Student: The target is cell division protein SepF from Mycoplasmatota: MFGKKRKETKPKTLLTSFDLMQTKTVLSSDELLDLCDVILGGRALLANFERIPVAEANRMLAFLSGAVYALNGQVHQTGPHTFLFAGEKEYLDGTLKQYIEDVK

The starting antibody Fv, with heavy (HC) and light (LC) chains each numbered sequentially, is: VH: EVQLQQSGPELVKPGASVKVSCKASGYTFTDYAIYWVKQNHGESLEWIAYIFPEVDIAFYNQKFQGKATVTLDKSSSTAFMHLNSLTSEDSAVYYCARGLFKLRFWGQGTLVTVSA VL: QAVVTQESALTTSPGETVTLTCRSSTGAITEFHAVNWVQEKPDHLFSGLIGVTNKRLPGVPARFSGSLTGDKAVLTITGAQTEDEAIYFCALSGNGLRVFGGGTKLTVL

Here is the predicted structure of the unmutated complex.
């Protein structure tokens, strides 16, 4: 005889990864670690980098992409200056996949 | 060729329950969410719930928590919405639609009338 | 909660360009939102025209386009036709919102 973990009841109300997604127009590279904390905390990040210099934006993209890589996640460009960062678990409910496909 | 075929109209008494079906065809059922919408008397629309067939996860408008339950049967490519404890305020036309962000295809609607 | 506002009615003529607007009580509609434009023709015949704010959906005539202008989402019908007489809803998603507008009755005379 072995113990089975309690049956997990699927909640009727779940906030989706899309609903929980943090959106941000980045104003400064000083925001980098706060944005990284969003991703590490299990939220998707949709960030627009149009208001900072390209070299600064590229450094932030590289850093955030590293964090996403560590979570087995994916980074997707959704607009000219807009990128979606999320860990593997955030892709499981289908909402981010649907959004990414639909913006193309 | 993409088609969402809903079940027929329902005339029910207050306190009863109803189950609306939405049979999908012409596409891979698991590739898209099914989105449920209420059209109130007087034309306004409210979202109720959506369900992702691939993962069998449903999400609800807080207003409809406890009122609506959505489910699906992958083998028949059919989604269902169950409405309980019906009142006259639940009298409406109910729609299923495919997807979330590109709502191209809609079912024909199911009229639910709650009358004493 | 958020209210999404549309013109209640608009009248145009065949061949004219008409714009329908969609506005949120919570602030500007931005690229961080996704807007659907949906058409209701008589007897509850619904179909989507525009998704994710500006993408014309398969089989939708080229005269329909979606965009953001100022703080609003806009549906533009360039060269309206008599069969475009319908009710048009916007649906706003994103930044914690998921709300339908009240709908615009478009008359084409």
């Amino acid at each position: 005889m072995f113990g089975k973990k309690r049956k997990e009841t699927k909640p009727k109300t779940l906030l989706t990864s899309f609903d929980l997604m943090q959106t941000k127009t980045v104003l400064s590279s000083d925001e980098l670690l706060d944005l990284c904390d969003v991703i590490l905390g299990g939220r998707a990040l949709l960030a627009n980098f149009e208001r900072i210099p390209v070299a600064e934006a590229n450094r932030m993209l590289a850093f955030l992409s590293g964090a996403v890589y560590a979570l087995n996640g994916q980074v997707h460009q959704t607009g000219p200056h807009t990128f979606l960062f999320a860990g593997e678990k955030e892709y499981l409910d289908g909402t981010l996949k649907q959004y990414i496909e639909d913006v193309k | 060729e993409v088609q969402l075929q809903q079940s027929g109209p329902e005339l029910v008494k207050p306190g009863a329950s109803v189950k609306v079906s939405c049979k999908a065809s012409g596409y891979t059922f698991t590739d898209y969410a099914i989105y449920w919408v209420k059209q109130n008397h007087g034309e306004s629309l409210e979202w109720i719930a959506y369900i992702f067939p691939e993962v069998d996860i449903a999400f609800y408008n807080q207003k409809f928590q406890g009122k609506a339950t959505v489910t699906l049967d992958k083998s028949s490519s059919t989604a269902f919405m169950h409405l309980n404890s019906l009142t006259s305020e639940d009298s409406a036309v109910y729609y299923c639609a495919r997807g979330l962000f590109k709502l191209r295809f809609w079912g024909q609607g199911t009229l639910v009338t709650v009358s004493a | 909660q958020a209210v999404v506002t549309q013109e209640s009615a608009l009248t145009t003529s065949p061949g004219e360009t008409v714009t329908l607007t969609c506005r949120s009580s919570t602030g500007a509609i931005t690229e961080f939102h996704a807007v659907n434009w949906v058409q209701e023709k008589p007897d509850h015949l619904f179909s989507g025209l525009i998704g994710v704010t500006n993408k014309r959906l398969p089989g939708v005539p080229a005269r329909f386009s979606g965009s953001l202008t100022g703080d609003k989402a806009v549906l533009t019908i360039t060269g309206a036709q008599t069969e475009d007489e319908a009710i048009y809803f916007c649906a706003l998603s994103g930044n914690g919102l998921r709300v339908f507008g009240g709908g615009t009755k478009l008359t084409v005379l």

Tutor: Every structure and binding outcome here comes from computation rather than experiment.

Student: What does HC Y32F do?

Tutor: HC Y32 only grazes target Q98. By the model, the variant is about as likely to bind as the start, which is kept. Phenylalanine grazes Q98 too, so the hydroxyl seems to contribute little.

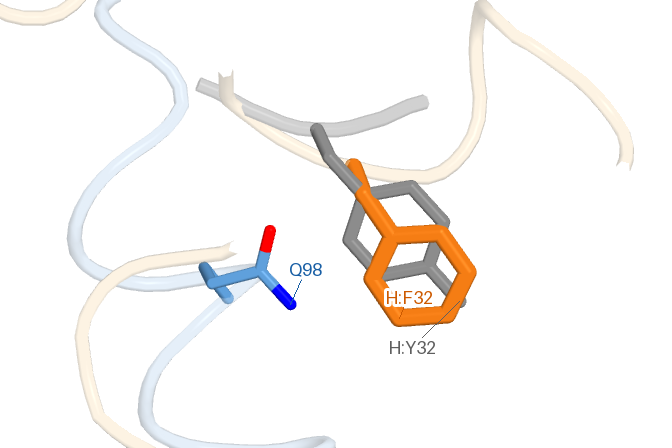
HC Y32F beside target Q98, with the old side chain gray, the new one orange and the target blue. In every panel, a dashed line is a polar contact in that particular model; a bond that most other predictions lack is treated as absent in the text.

Student: What about HC Y50L + LC F32S?

Tutor: HC Y50 rests on target T16, and LC F32 on target T23, K24, L46 and N48. The model makes this pair less likely to bind. Leucine finds no stable contact, and serine only brushes target F18 and T23. New packing elsewhere apparently cannot replace two aromatic rings, though their separate costs are unknown.

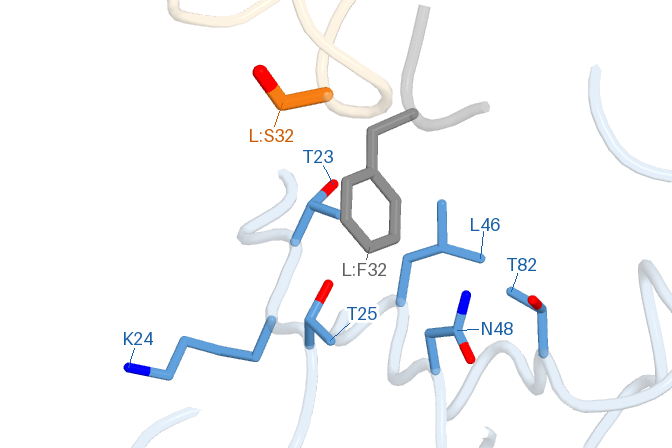
LC F32S with target T23, K24, L46 and N48.

Student: And reversing a charge with LC K55E?

Tutor: LC K55 lightly touches target D102, V103 and K104. Predicted binding becomes less likely. Glutamate stays near D102, so repulsion between acids may outweigh a new salt bridge from HC D56 to target R6.

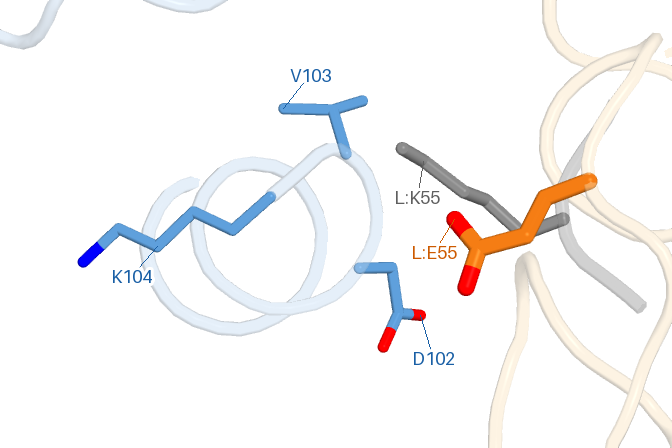
LC K55E with target D102, V103 and K104.

Student: How does LC S93G + LC R98S fare?

Tutor: LC S93 skims target F18, while LC R98 forms a salt bridge with target D19. This variant is far less likely to bind, by the model. Glycine still skims F18, but the bridge is gone and LC F32 loses its packing against target K24. Lost charge pairing or a looser loop could be responsible.

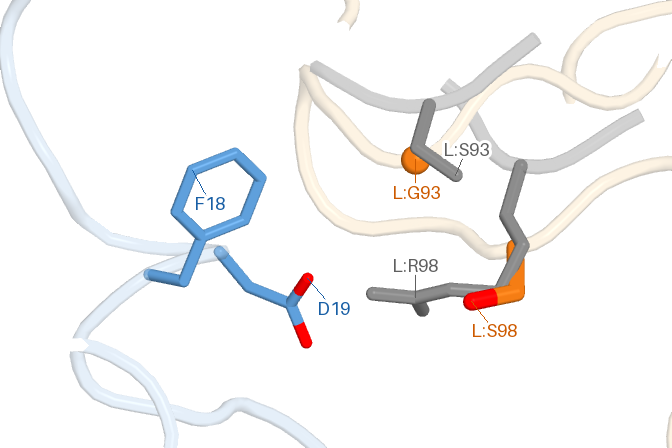
LC S93G + LC R98S with target F18 and D19.

Student: What happens with HC I57L + LC E31I?

Tutor: HC I57 scarcely reaches target K10 and D93. LC E31 hydrogen-bonds to target N48 but lies near the like-charged target E50. The model finds this variant more likely to bind, making it the best design so far. Leucine packs against D93, isoleucine against N48, and HC F52 gains target Q98. Closer packing and relief of repulsion may both help, but neither substitution is tested alone.

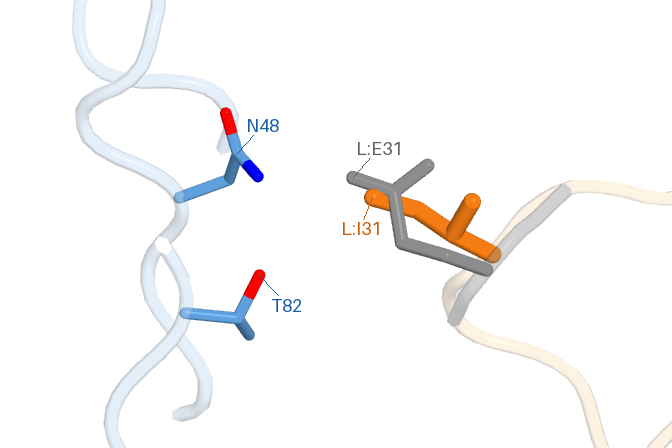
LC E31I with target N48 and T82.

Student: With that pair carried forward, what does HC L100F do?

Tutor: HC L100 has no lasting target contact. With phenylalanine, the design is predicted less likely to bind. The ring reaches target T95, but target Q98 loses its hydrogen bond to the HC A33 backbone and its packing with HC F52. The salt bridge from HC E54 to target K97 also disappears, suggesting that the bulk displaces neighbours.

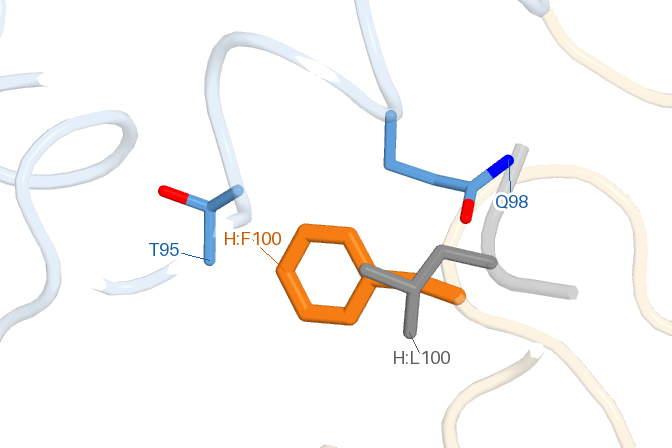
HC L100F with target T95 and Q98.

Student: And HC F59Y + LC F32M?

Tutor: HC F59 lies against target T16 and D93, and LC F32 covers its patch around target L46. Binding is far less likely in the model. Methionine keeps that patch, while tyrosine trades D93 for target L15. HC Y50 gains hydrogen bonds, but HC F52 leaves target Q98 and LC I31 leaves target N48. Either substitution might be shifting the fit.

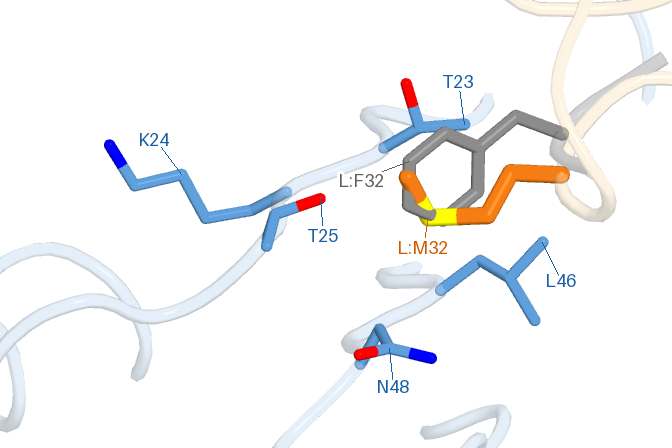
LC F32M with target T23, K24, L46 and N48.

Student: What about LC V52L?

Tutor: LC V52 sits against target D102 and V103, on a helix. The model rates the variant less likely to bind. Leucine keeps both and adds target Y99, so the contacts do not explain the decline.

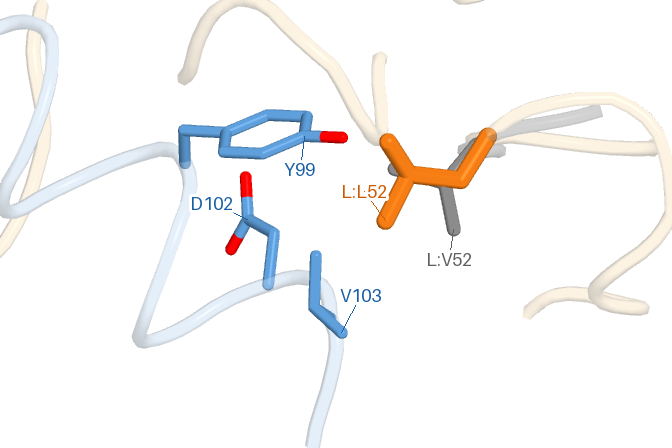
LC V52L with target Y99, D102 and V103.

Student: How does HC D31G + LC F32Y compare?

Tutor: HC D31 brushes target Q98, and LC F32 covers target T23, K24, L46 and N48, all on strands. The predicted likelihood of binding is about the same, so neither substitution is kept. Glycine still brushes Q98. Tyrosine preserves the packing and hydrogen-bonds to target T25 and the K24 backbone, perhaps only repaying the cost of taking its hydroxyl out of water.

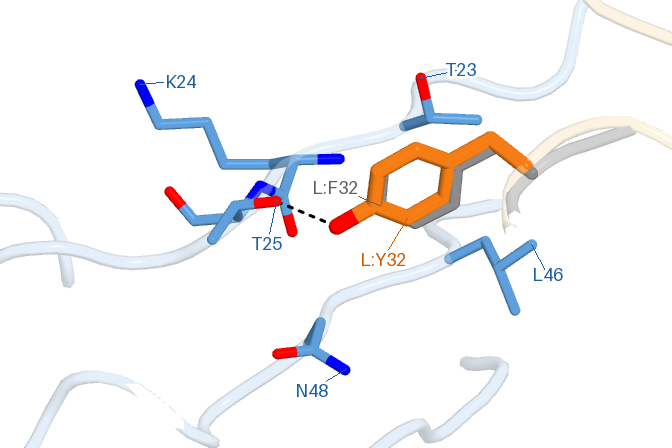
LC F32Y with target T23, K24, T25, L46 and N48.

Student: And HC Y32D + HC F52Y?

Tutor: HC Y32 grazes target Q98, and HC F52 rests on target G94, T95 and Q98. The model sees this variant as about equally likely to bind, leaving the best design so far unchanged. Aspartate hydrogen-bonds to Q98, and tyrosine bonds to the G94 backbone but loses T95. Gains and losses may cancel.

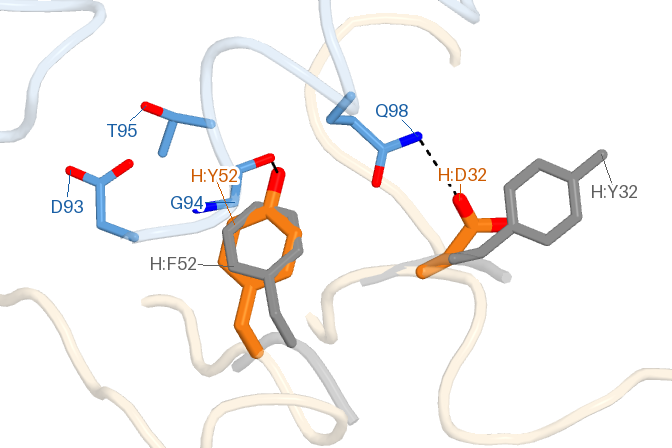
HC Y32D + HC F52Y with target G94, T95 and Q98.

Student: What does LC F32T do on its own?

Tutor: LC F32 spans those four target strand residues. With threonine, the design is far less likely to bind, by the model. No reliable pose emerges, so new contacts cannot be read. A small, branched side chain probably cannot cover what a ring does.

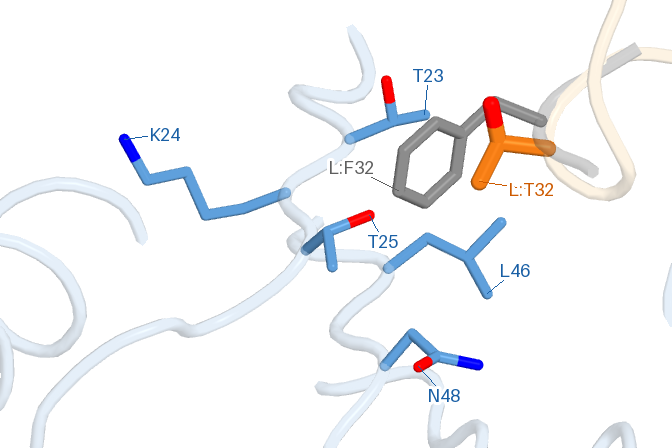
LC F32T with target T23, K24, L46 and N48.

Student: What about HC F101W?

Tutor: HC F101 nestles among target helix residues F18, Q98, Y99 and D102. Tryptophan makes predicted binding less likely. It keeps all four and adds target T95. The larger ring may fit awkwardly, though the contacts alone do not show why.

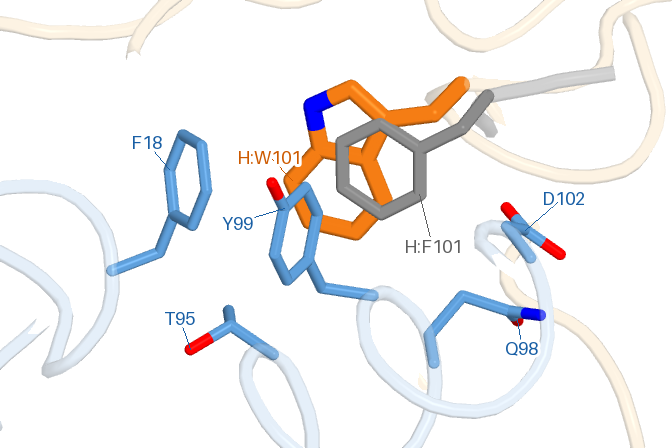
HC F101W with target F18, T95, Q98, Y99 and D102.

Student: How does HC Y32K fare?

Tutor: HC Y32 has just its glancing contact with target Q98. By the model, this variant is more likely to bind, and it becomes the best design so far. Lysine lightly touches target Q98, E101 and D102. Its charge plausibly attracts the two acids, as phenylalanine could not. Aspartate brought no evident penalty here, but it made a hydrogen bond and came with another substitution.

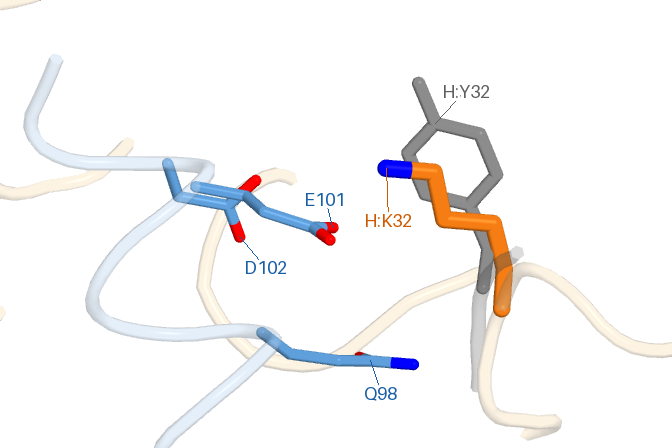
HC Y32K with target Q98, E101 and D102.

Student: Keeping that lysine, what does HC V55W do?

Tutor: HC V55 makes faint contact with target L92 and D93. The variant comes out less likely to bind in the model. Tryptophan lies on target G94 instead, and may be too bulky beside this loop.

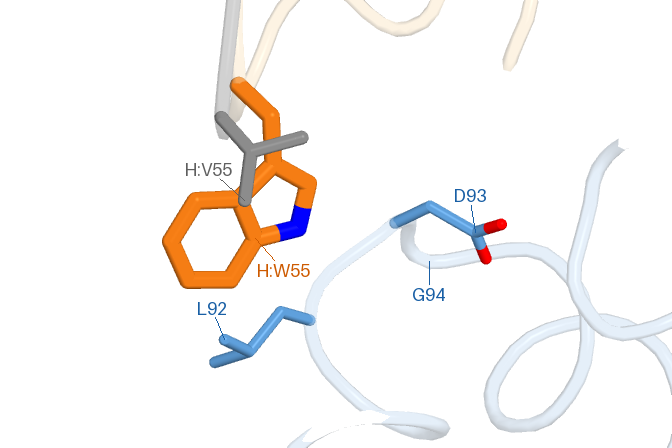
HC V55W with target L92, D93 and G94.

Student: And HC F101L?

Tutor: HC F101 contacts target F18, Q98, Y99 and D102. The model judges the leucine variant far less likely to bind. It gains a backbone hydrogen bond to D102 but no longer packs against Q98, and HC F52 loses target G94. Taken with tryptophan, this suggests a site matched to phenylalanine's size and flat shape.

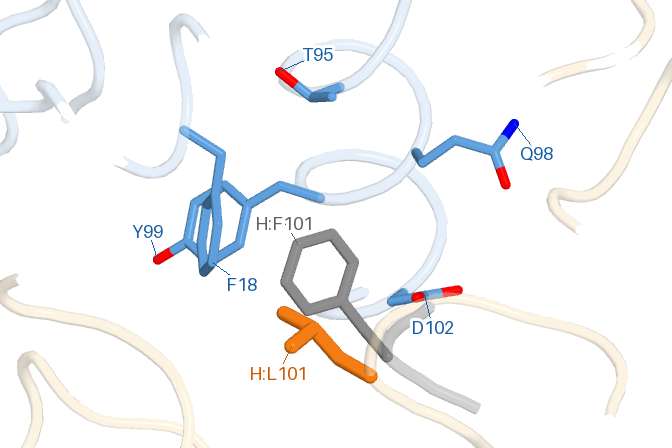
HC F101L with target F18, Q98, Y99 and D102.

Student: What happens with HC F52I?

Tutor: HC F52 lies across target G94, T95 and Q98. Predicted binding becomes more likely, so the substitution is kept. Isoleucine holds the same three residues, HC L100 now packs against Q98, and HC F101 gains a backbone hydrogen bond to target D102. The smaller side chain may let that neighbouring loop settle against the helix. Meanwhile HC Y50 loses target T16 and LC R98 loses its bridge to target D19, so that bridge appears dispensable here.

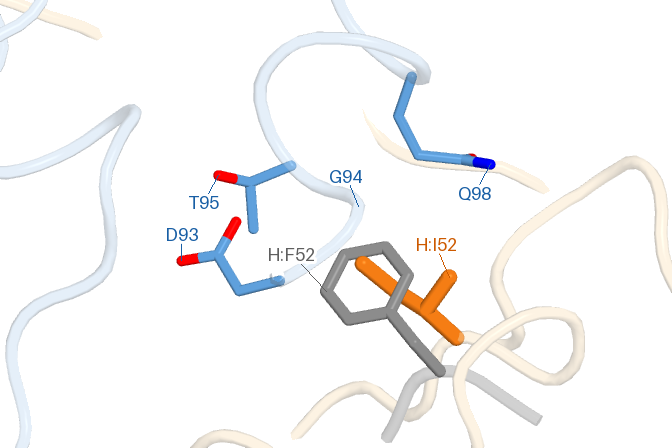
HC F52I with target G94, T95 and Q98.

Student: Which design is best overall?

Tutor: It carries HC Y32K + HC F52I + HC I57L + LC E31I, and by the model is far more likely to bind than the start. Its confidently predicted interface includes a salt bridge from HC K32 to target D102. Its sequence is: VH: EVQLQQSGPELVKPGASVKVSCKASGYTFTDKAIYWVKQNHGESLEWIAYIIPEVDLAFYNQKFQGKATVTLDKSSSTAFMHLNSLTSEDSAVYYCARGLFKLRFWGQGTLVTVSA VL: QAVVTQESALTTSPGETVTLTCRSSTGAITIFHAVNWVQEKPDHLFSGLIGVTNKRLPGVPARFSGSLTGDKAVLTITGAQTEDEAIYFCALSGNGLRVFGGGTKLTVL

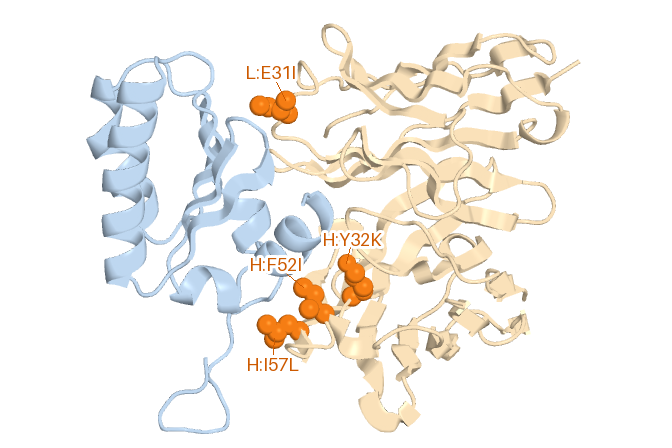
The final complex, with the target pale blue, the binder pale orange and the substituted side chains as orange spheres.

Student: So what does this target want from a binder?

Tutor: The predictions favor two aromatic anchors: phenylalanine at HC 101, against target F18, Q98, Y99 and D102, and phenylalanine or tyrosine at LC 32, across target T23, K24, L46 and N48. Around them they favor aliphatic side chains: HC I52 on target G94, T95 and Q98, LC V52 on target D102 and V103, and, as a pair, HC L57 and LC I31 on target D93 and N48. Lysines at HC 32 and LC 55 suit the area around target D102.

They disfavor shrinking either anchor, placing an acid at LC 55, or adding bulk at HC 55, HC 100, HC 101 or LC 52. Extra contacts alone do not make predicted binding more likely.